# Shaping a nanobody against a Flavobacteriales DUF6705 protein

This site on a DUF6705 domain-containing protein from Flavobacteriales poses a mixed chemical problem. A helix and several strands offer aromatic and aliphatic side chains, with charged groups close by, so a binder has to cover greasy surface without stranding polar atoms. All structures and binding outcomes here come from computation rather than measurement.

Target: MKKVILITTLFVACLCKAQTYTLRTTGVKFPKDSYVKDTNNELPEYEGTWKGTWGGKMIYLTFKKIKYYNWFLNDRAYYRDMLIGKFKVLDQNNKILFDNTNVSDNDARIKGFGFMKTGGKYLLGYIDEDICYMNGRITIYFTDNTKKKLQWDFYEGDNLITPDCRYYKAKEFPQPLPKSIVLTKQ

Starting nanobody: QVQLQESGGGLVQAGGSLRLSCAASGSILSIDSAGWYRQAPGKQRELVAHSNKKGRAFYADSVKGRFTISRDNAKNTVYLQMNSLKPEDTAVYYCNALVREPGPMHMVYWGQGTQVTVSS

Numbering is sequential along each chain, with no antibody scheme.

## Step 1: R100E

With R100E in CDR3, predicted affinity falls. Arg100 only grazes target Tyr68 and Phe72, while glutamate rests against Phe72. The charge reverses, but these contacts do not explain the loss.

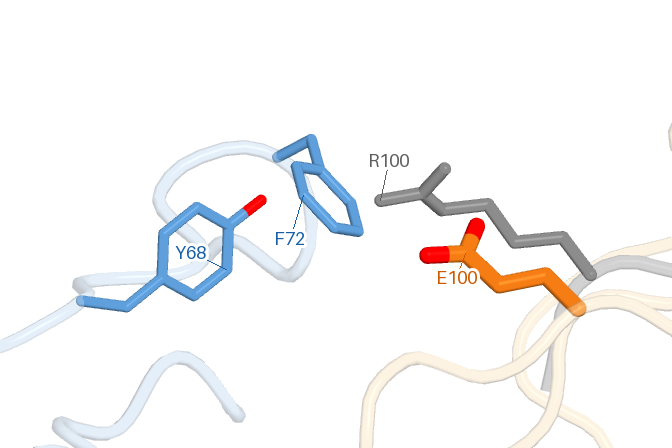
R100E beside Tyr68 and Phe72, with the old side chain gray, the new one orange and target residues blue. In every panel, a dashed line is a polar contact in that particular model; the text follows the consensus of the predictions, so the two can differ.

## Step 2: E101A

E101A in CDR3 is expected to help, and it enters the working design. Glu101 has no steady partner, and alanine just brushes target Phe72. Binder Gly103 gains a backbone hydrogen bond to target Tyr68, while binder Asn52 and Pro104 gain packing on Asp164 and Gly112, respectively. Removing an unpaired charge may let the loop settle.

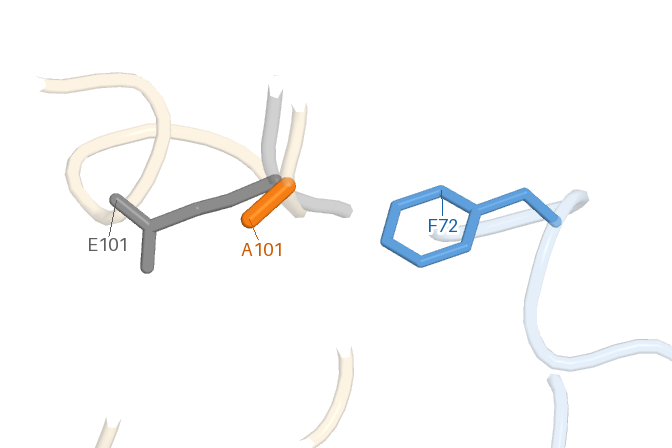
E101A near target Phe72, with the old binder overlaid on the new pose.

## Step 3: P104L+H106I

P104L+H106I makes the modelled interaction far weaker. In CDR3, Pro104 lies against target Lys111, Gly112 and Phe113, and His106 skims Ile127. The variant cannot be placed reliably. Losing proline's rigidity could unsettle the loop, but either substitution may be responsible.

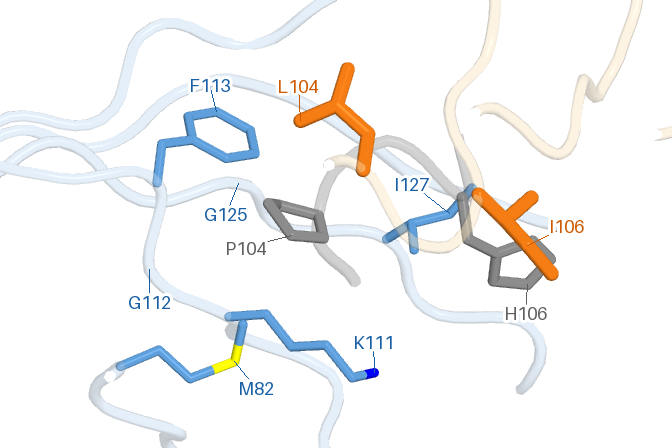
P104L+H106I with target Lys111, Gly112, Phe113 and Ile127.

## Step 4: P102T

The predicted effect of P102T in CDR3 is negative. Proline sits against target Asn70 and Phe72, whereas threonine only grazes these and Leu73. The contacts gained elsewhere in step 2 disappear, suggesting a rearranged loop that new packing by binder Arg100 and Pro104 does not offset.

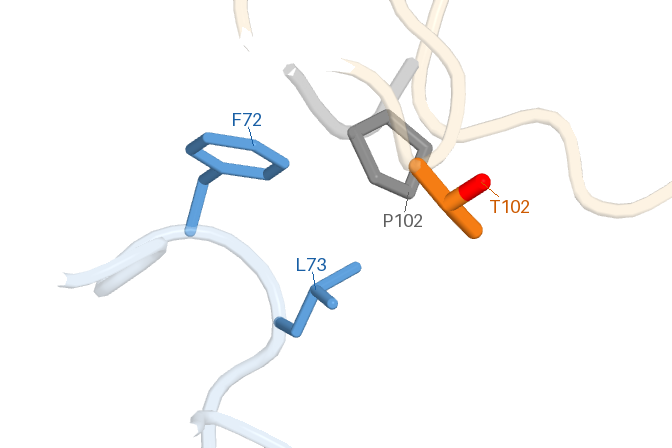
P102T near target Phe72 and Leu73, with the old binder overlaid on the new pose.

## Step 5: F58M

F58M in CDR2 leaves predicted affinity about level and is not kept. Phenylalanine covers target Pro163. Methionine reaches Asp164 too, but binder Asn52 loses its packing there, so the changes may cancel.

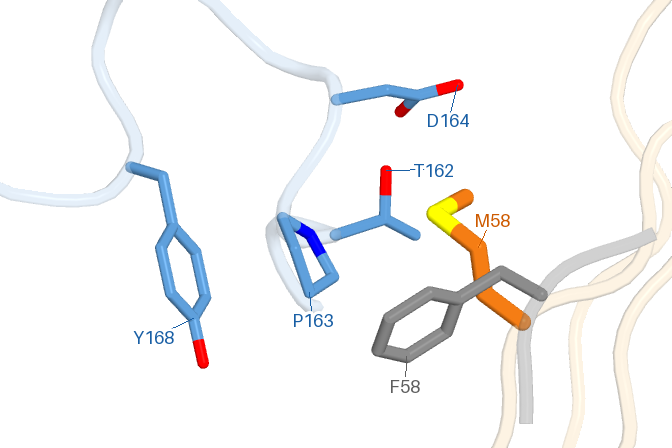
F58M with target Thr162, Pro163, Asp164 and Tyr168.

## Step 6: A101Y

A101Y is computed to be strongly unfavorable. Alanine lightly touches target Phe72, and with tyrosine no dependable binding geometry emerges. Since alanine also outperforms glutamate, this position probably prefers a small side chain.

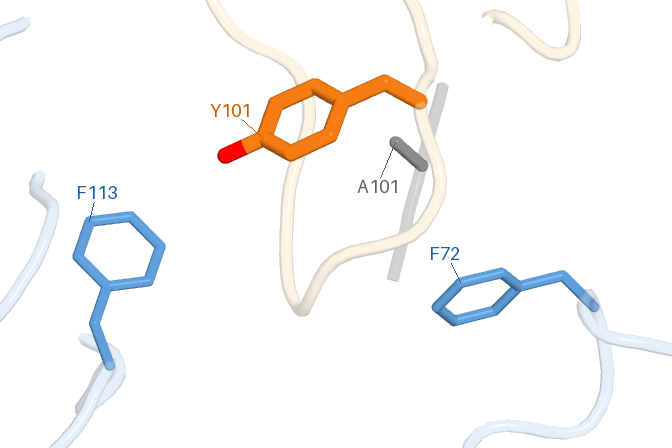
A101Y near target Phe72 and Phe113.

## Step 7: L29Y

L29Y in CDR1 has a neutral predicted effect, so Leu29 stays. Leucine skims target Phe72, while tyrosine packs against Phe72 and Leu73 and hydrogen-bonds to Tyr78. The binder shifts, gaining CDR3 packing but losing its Arg45 salt bridge to target Asp158 and its Gly103 bond to Tyr68. Gains and losses appear to balance.

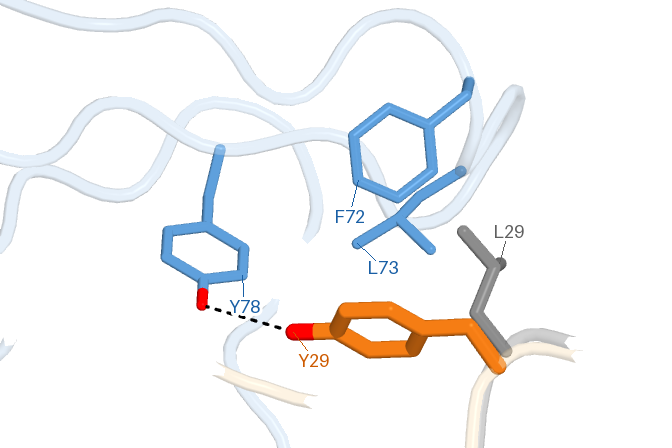
L29Y with target Phe72, Leu73 and Tyr78, the old binder overlaid on the new pose.

## Step 8: I28D+P102D

With I28D+P102D, predicted affinity rises, and both join E101A in the working design. In CDR1, Ile28 has no stable contact, whereas aspartate lies against target Leu73 and forms a salt bridge with Arg76. Binder Asp102 trades proline's packing on Asn70 and Phe72 for hydrogen bonds to Asn70 and Tyr78, plus contact with Phe113. Amide and phenol donors suit a carboxylate, though neither substitution is tested alone.

The pose moves, bringing binder Leu98, Arg100 and Pro104 onto target Ile127, Phe72 and Leu123, respectively. The binder's Arg45 salt bridge and Gly103 hydrogen bond are lost.

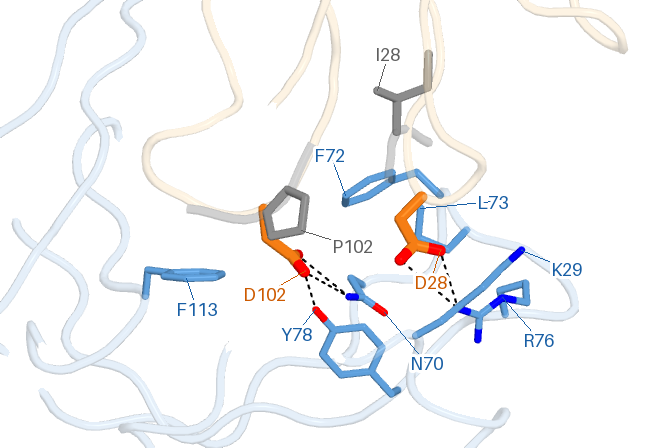
I28D+P102D with target Asn70, Leu73, Arg76, Tyr78 and Phe113, the old binder overlaid on the new pose.

## Step 9: L29I+R100E

L29I+R100E is expected to hurt. Position 29 merely exchanges a glancing touch on target Leu73 for one on Phe72. Binder Arg100 now lies against both Trp71 and Phe72, and glutamate retains only Phe72. Arginine's flat cationic group suits aromatic rings, so its removal is a plausible cause.

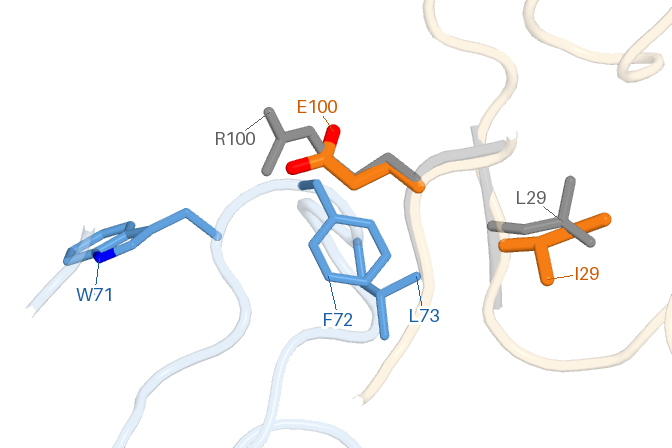
L29I+R100E beside target Trp71, Phe72 and Leu73.

## Step 10: H106Q

After H106Q, predicted affinity falls sharply. Histidine rests on target Ile127, while glutamine only brushes Ile127 and Tyr133. The binder shifts and regains its Arg45 salt bridge, but its Leu98, Asp102 and Pro104 lose packing on Ile127, Phe113 and Leu123, respectively. The ring seems to help seat CDR3 on the strands.

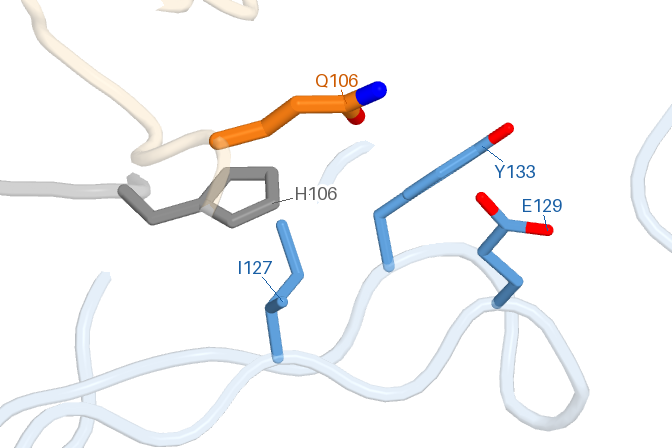
H106Q with target Ile127, Glu129 and Tyr133.

## Step 11: S30R+V108T

S30R+V108T leaves the modelled interaction about as strong, and neither is kept. In CDR1, arginine turns serine's faint touch on target Phe72 into packing. In CDR3, threonine preserves valine's backbone hydrogen bond to target Asn135 and replaces packing on Asn135 and Asp158 with a side-chain bond to Asn135. Binder Asp102 and Met105 come off Phe113, perhaps offsetting the gains.

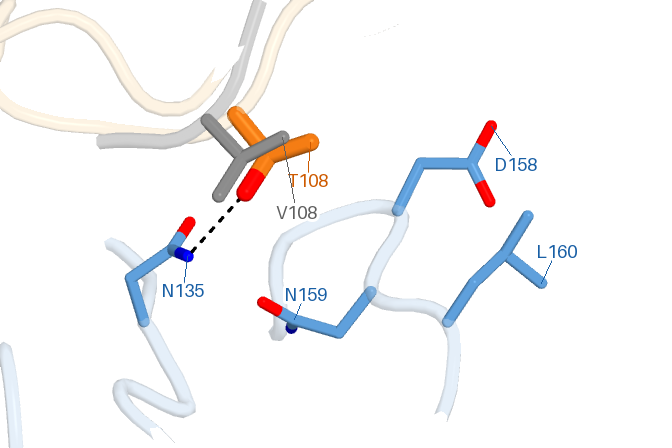
V108T with target Asn135, Asp158, Asn159 and Leu160.

## Step 12: R100E+V108T

R100E+V108T is computed to be unfavorable. Glu100 again gives up target Trp71. Thr108 hydrogen-bonds to target Asn135 and meets Leu160, but lacks valine's backbone bond. Because V108T is tolerated alongside S30R, R100E is the likelier cause.

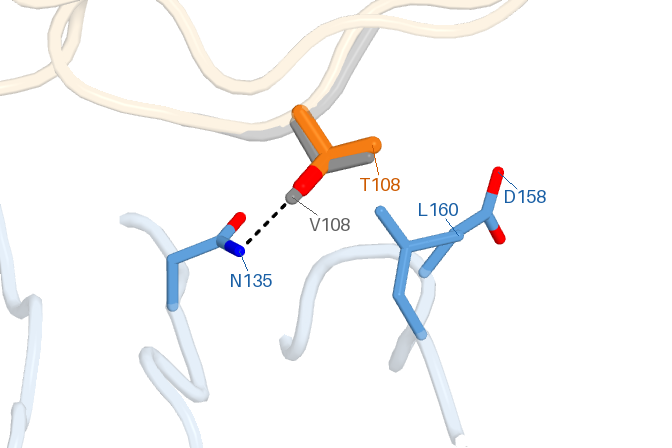
V108T beside target Asn135, Asp158 and Leu160.

## Step 13: D28M

D28M hardly moves predicted affinity, so the working design retains Asp28. Methionine gives up the salt bridge to target Arg76 but lies along Leu73, Arg76 and Tyr78. Broader packing apparently can replace the charge pair.

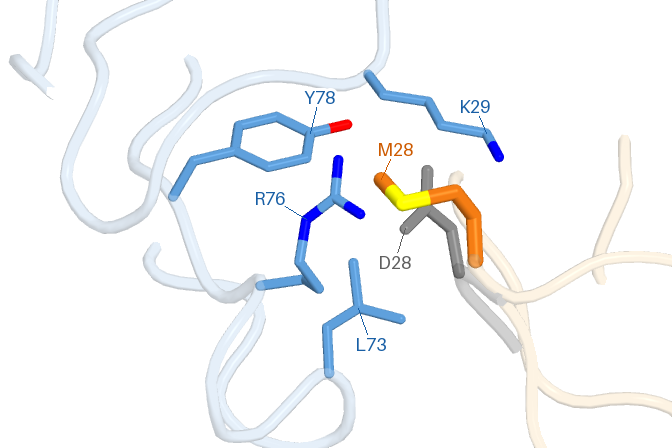
D28M with target Lys29, Leu73, Arg76 and Tyr78.

## Step 14: N52K+R100E

With N52K+R100E, the modelled interaction gets weaker. In CDR2, lysine converts asparagine's hydrogen bond with target Asp164 into a salt bridge. Meanwhile, binder Glu100 loses Trp71, and binder Trp110 loses its hydrogen bond to Asp158. The new charge pair does not rescue R100E, and its own effect is unknown.

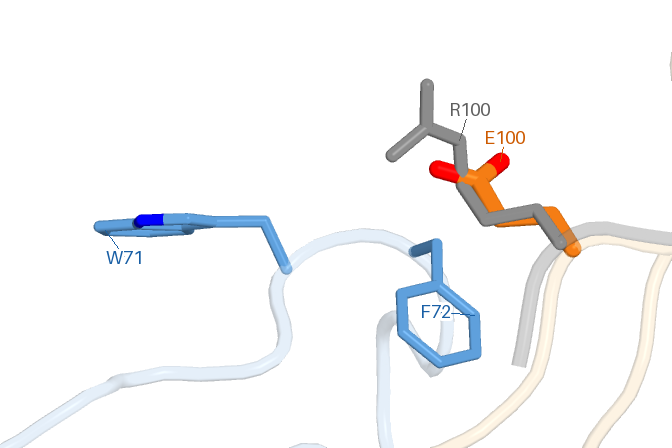
R100E beside target Trp71 and Phe72.

## Step 15: F58I+R100L

The predicted effect of F58I+R100L is strongly negative. Phe58 covers target Pro163 and Asp164, whereas isoleucine scarcely reaches Asp164. Leu100 holds target Phe72 but not Trp71. Binder Asn52 and Trp110 also lose their hydrogen bonds, although Asp102 gains a salt bridge to target Arg80. Branched isoleucine may fit less well than phenylalanine or methionine, but the two substitutions cannot be separated.

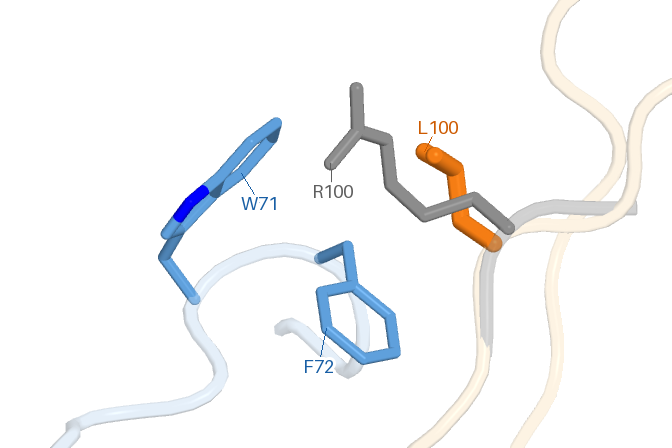
R100L beside target Trp71 and Phe72.

## Step 16: R100E+D102R

R100E+D102R is expected to hurt greatly. Glu100 loses target Trp71, and Arg102 keeps Phe113 but forfeits aspartate's hydrogen bonds to Asn70 and Tyr78. Binder Pro104 leaves target Leu123 and Leu124 and loses its backbone bond to Arg137. The drop exceeds those of the other R100E variants, suggesting that replacing an acceptor with a bulky cation at 102 adds damage.

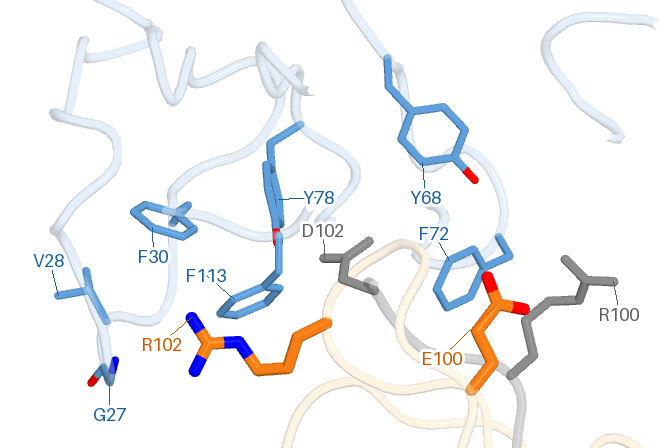
R100E+D102R with target Tyr68, Phe72, Tyr78 and Phe113.

## Final design: I28D+E101A+P102D

The best design is the one from step 8. Its predicted affinity is far above that of the start, and its interface is modelled with confidence.

Final nanobody: QVQLQESGGGLVQAGGSLRLSCAASGSDLSIDSAGWYRQAPGKQRELVAHSNKKGRAFYADSVKGRFTISRDNAKNTVYLQMNSLKPEDTAVYYCNALVRADGPMHMVYWGQGTQVTVSS

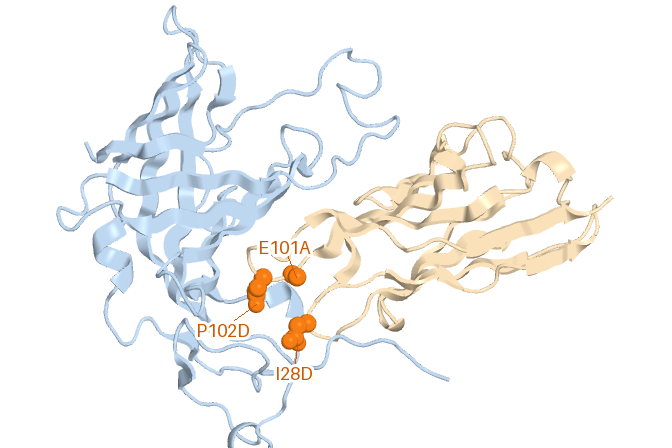
The final complex, with the target pale blue, the binder pale orange and the I28D+E101A+P102D side chains as orange spheres.

## What this target wants from a binder

The predictions favor an interface carried mainly by CDR3. Around the target's helix, they favor binder Arg100 against Trp71 and Phe72, a small residue at 101, and Asp102 accepting hydrogen bonds from Asn70 and Tyr78. At binder position 28, either aspartate or methionine serves beside target Leu73 and Arg76.

On the strands, binder Pro104 covers Phe113, Leu123 and Leu124, His106 sits on Ile127, and the Val108 backbone bonds to Asn135. At the target's acidic loop, binder Asn52 and Trp110 supply hydrogen bonds to Asp164 and Asp158, respectively, and phenylalanine or methionine at 58 covers Pro163.

The predictions argue against glutamate at 100, bulk at 101, threonine at 102 and glutamine at 106. P104L+H106I, F58I+R100L and R100E+D102R are strongly disfavored as pairs. Extra contacts at 29 or 30 bring no computed gain in variants that lose contacts elsewhere, so judge each substitution across the whole interface.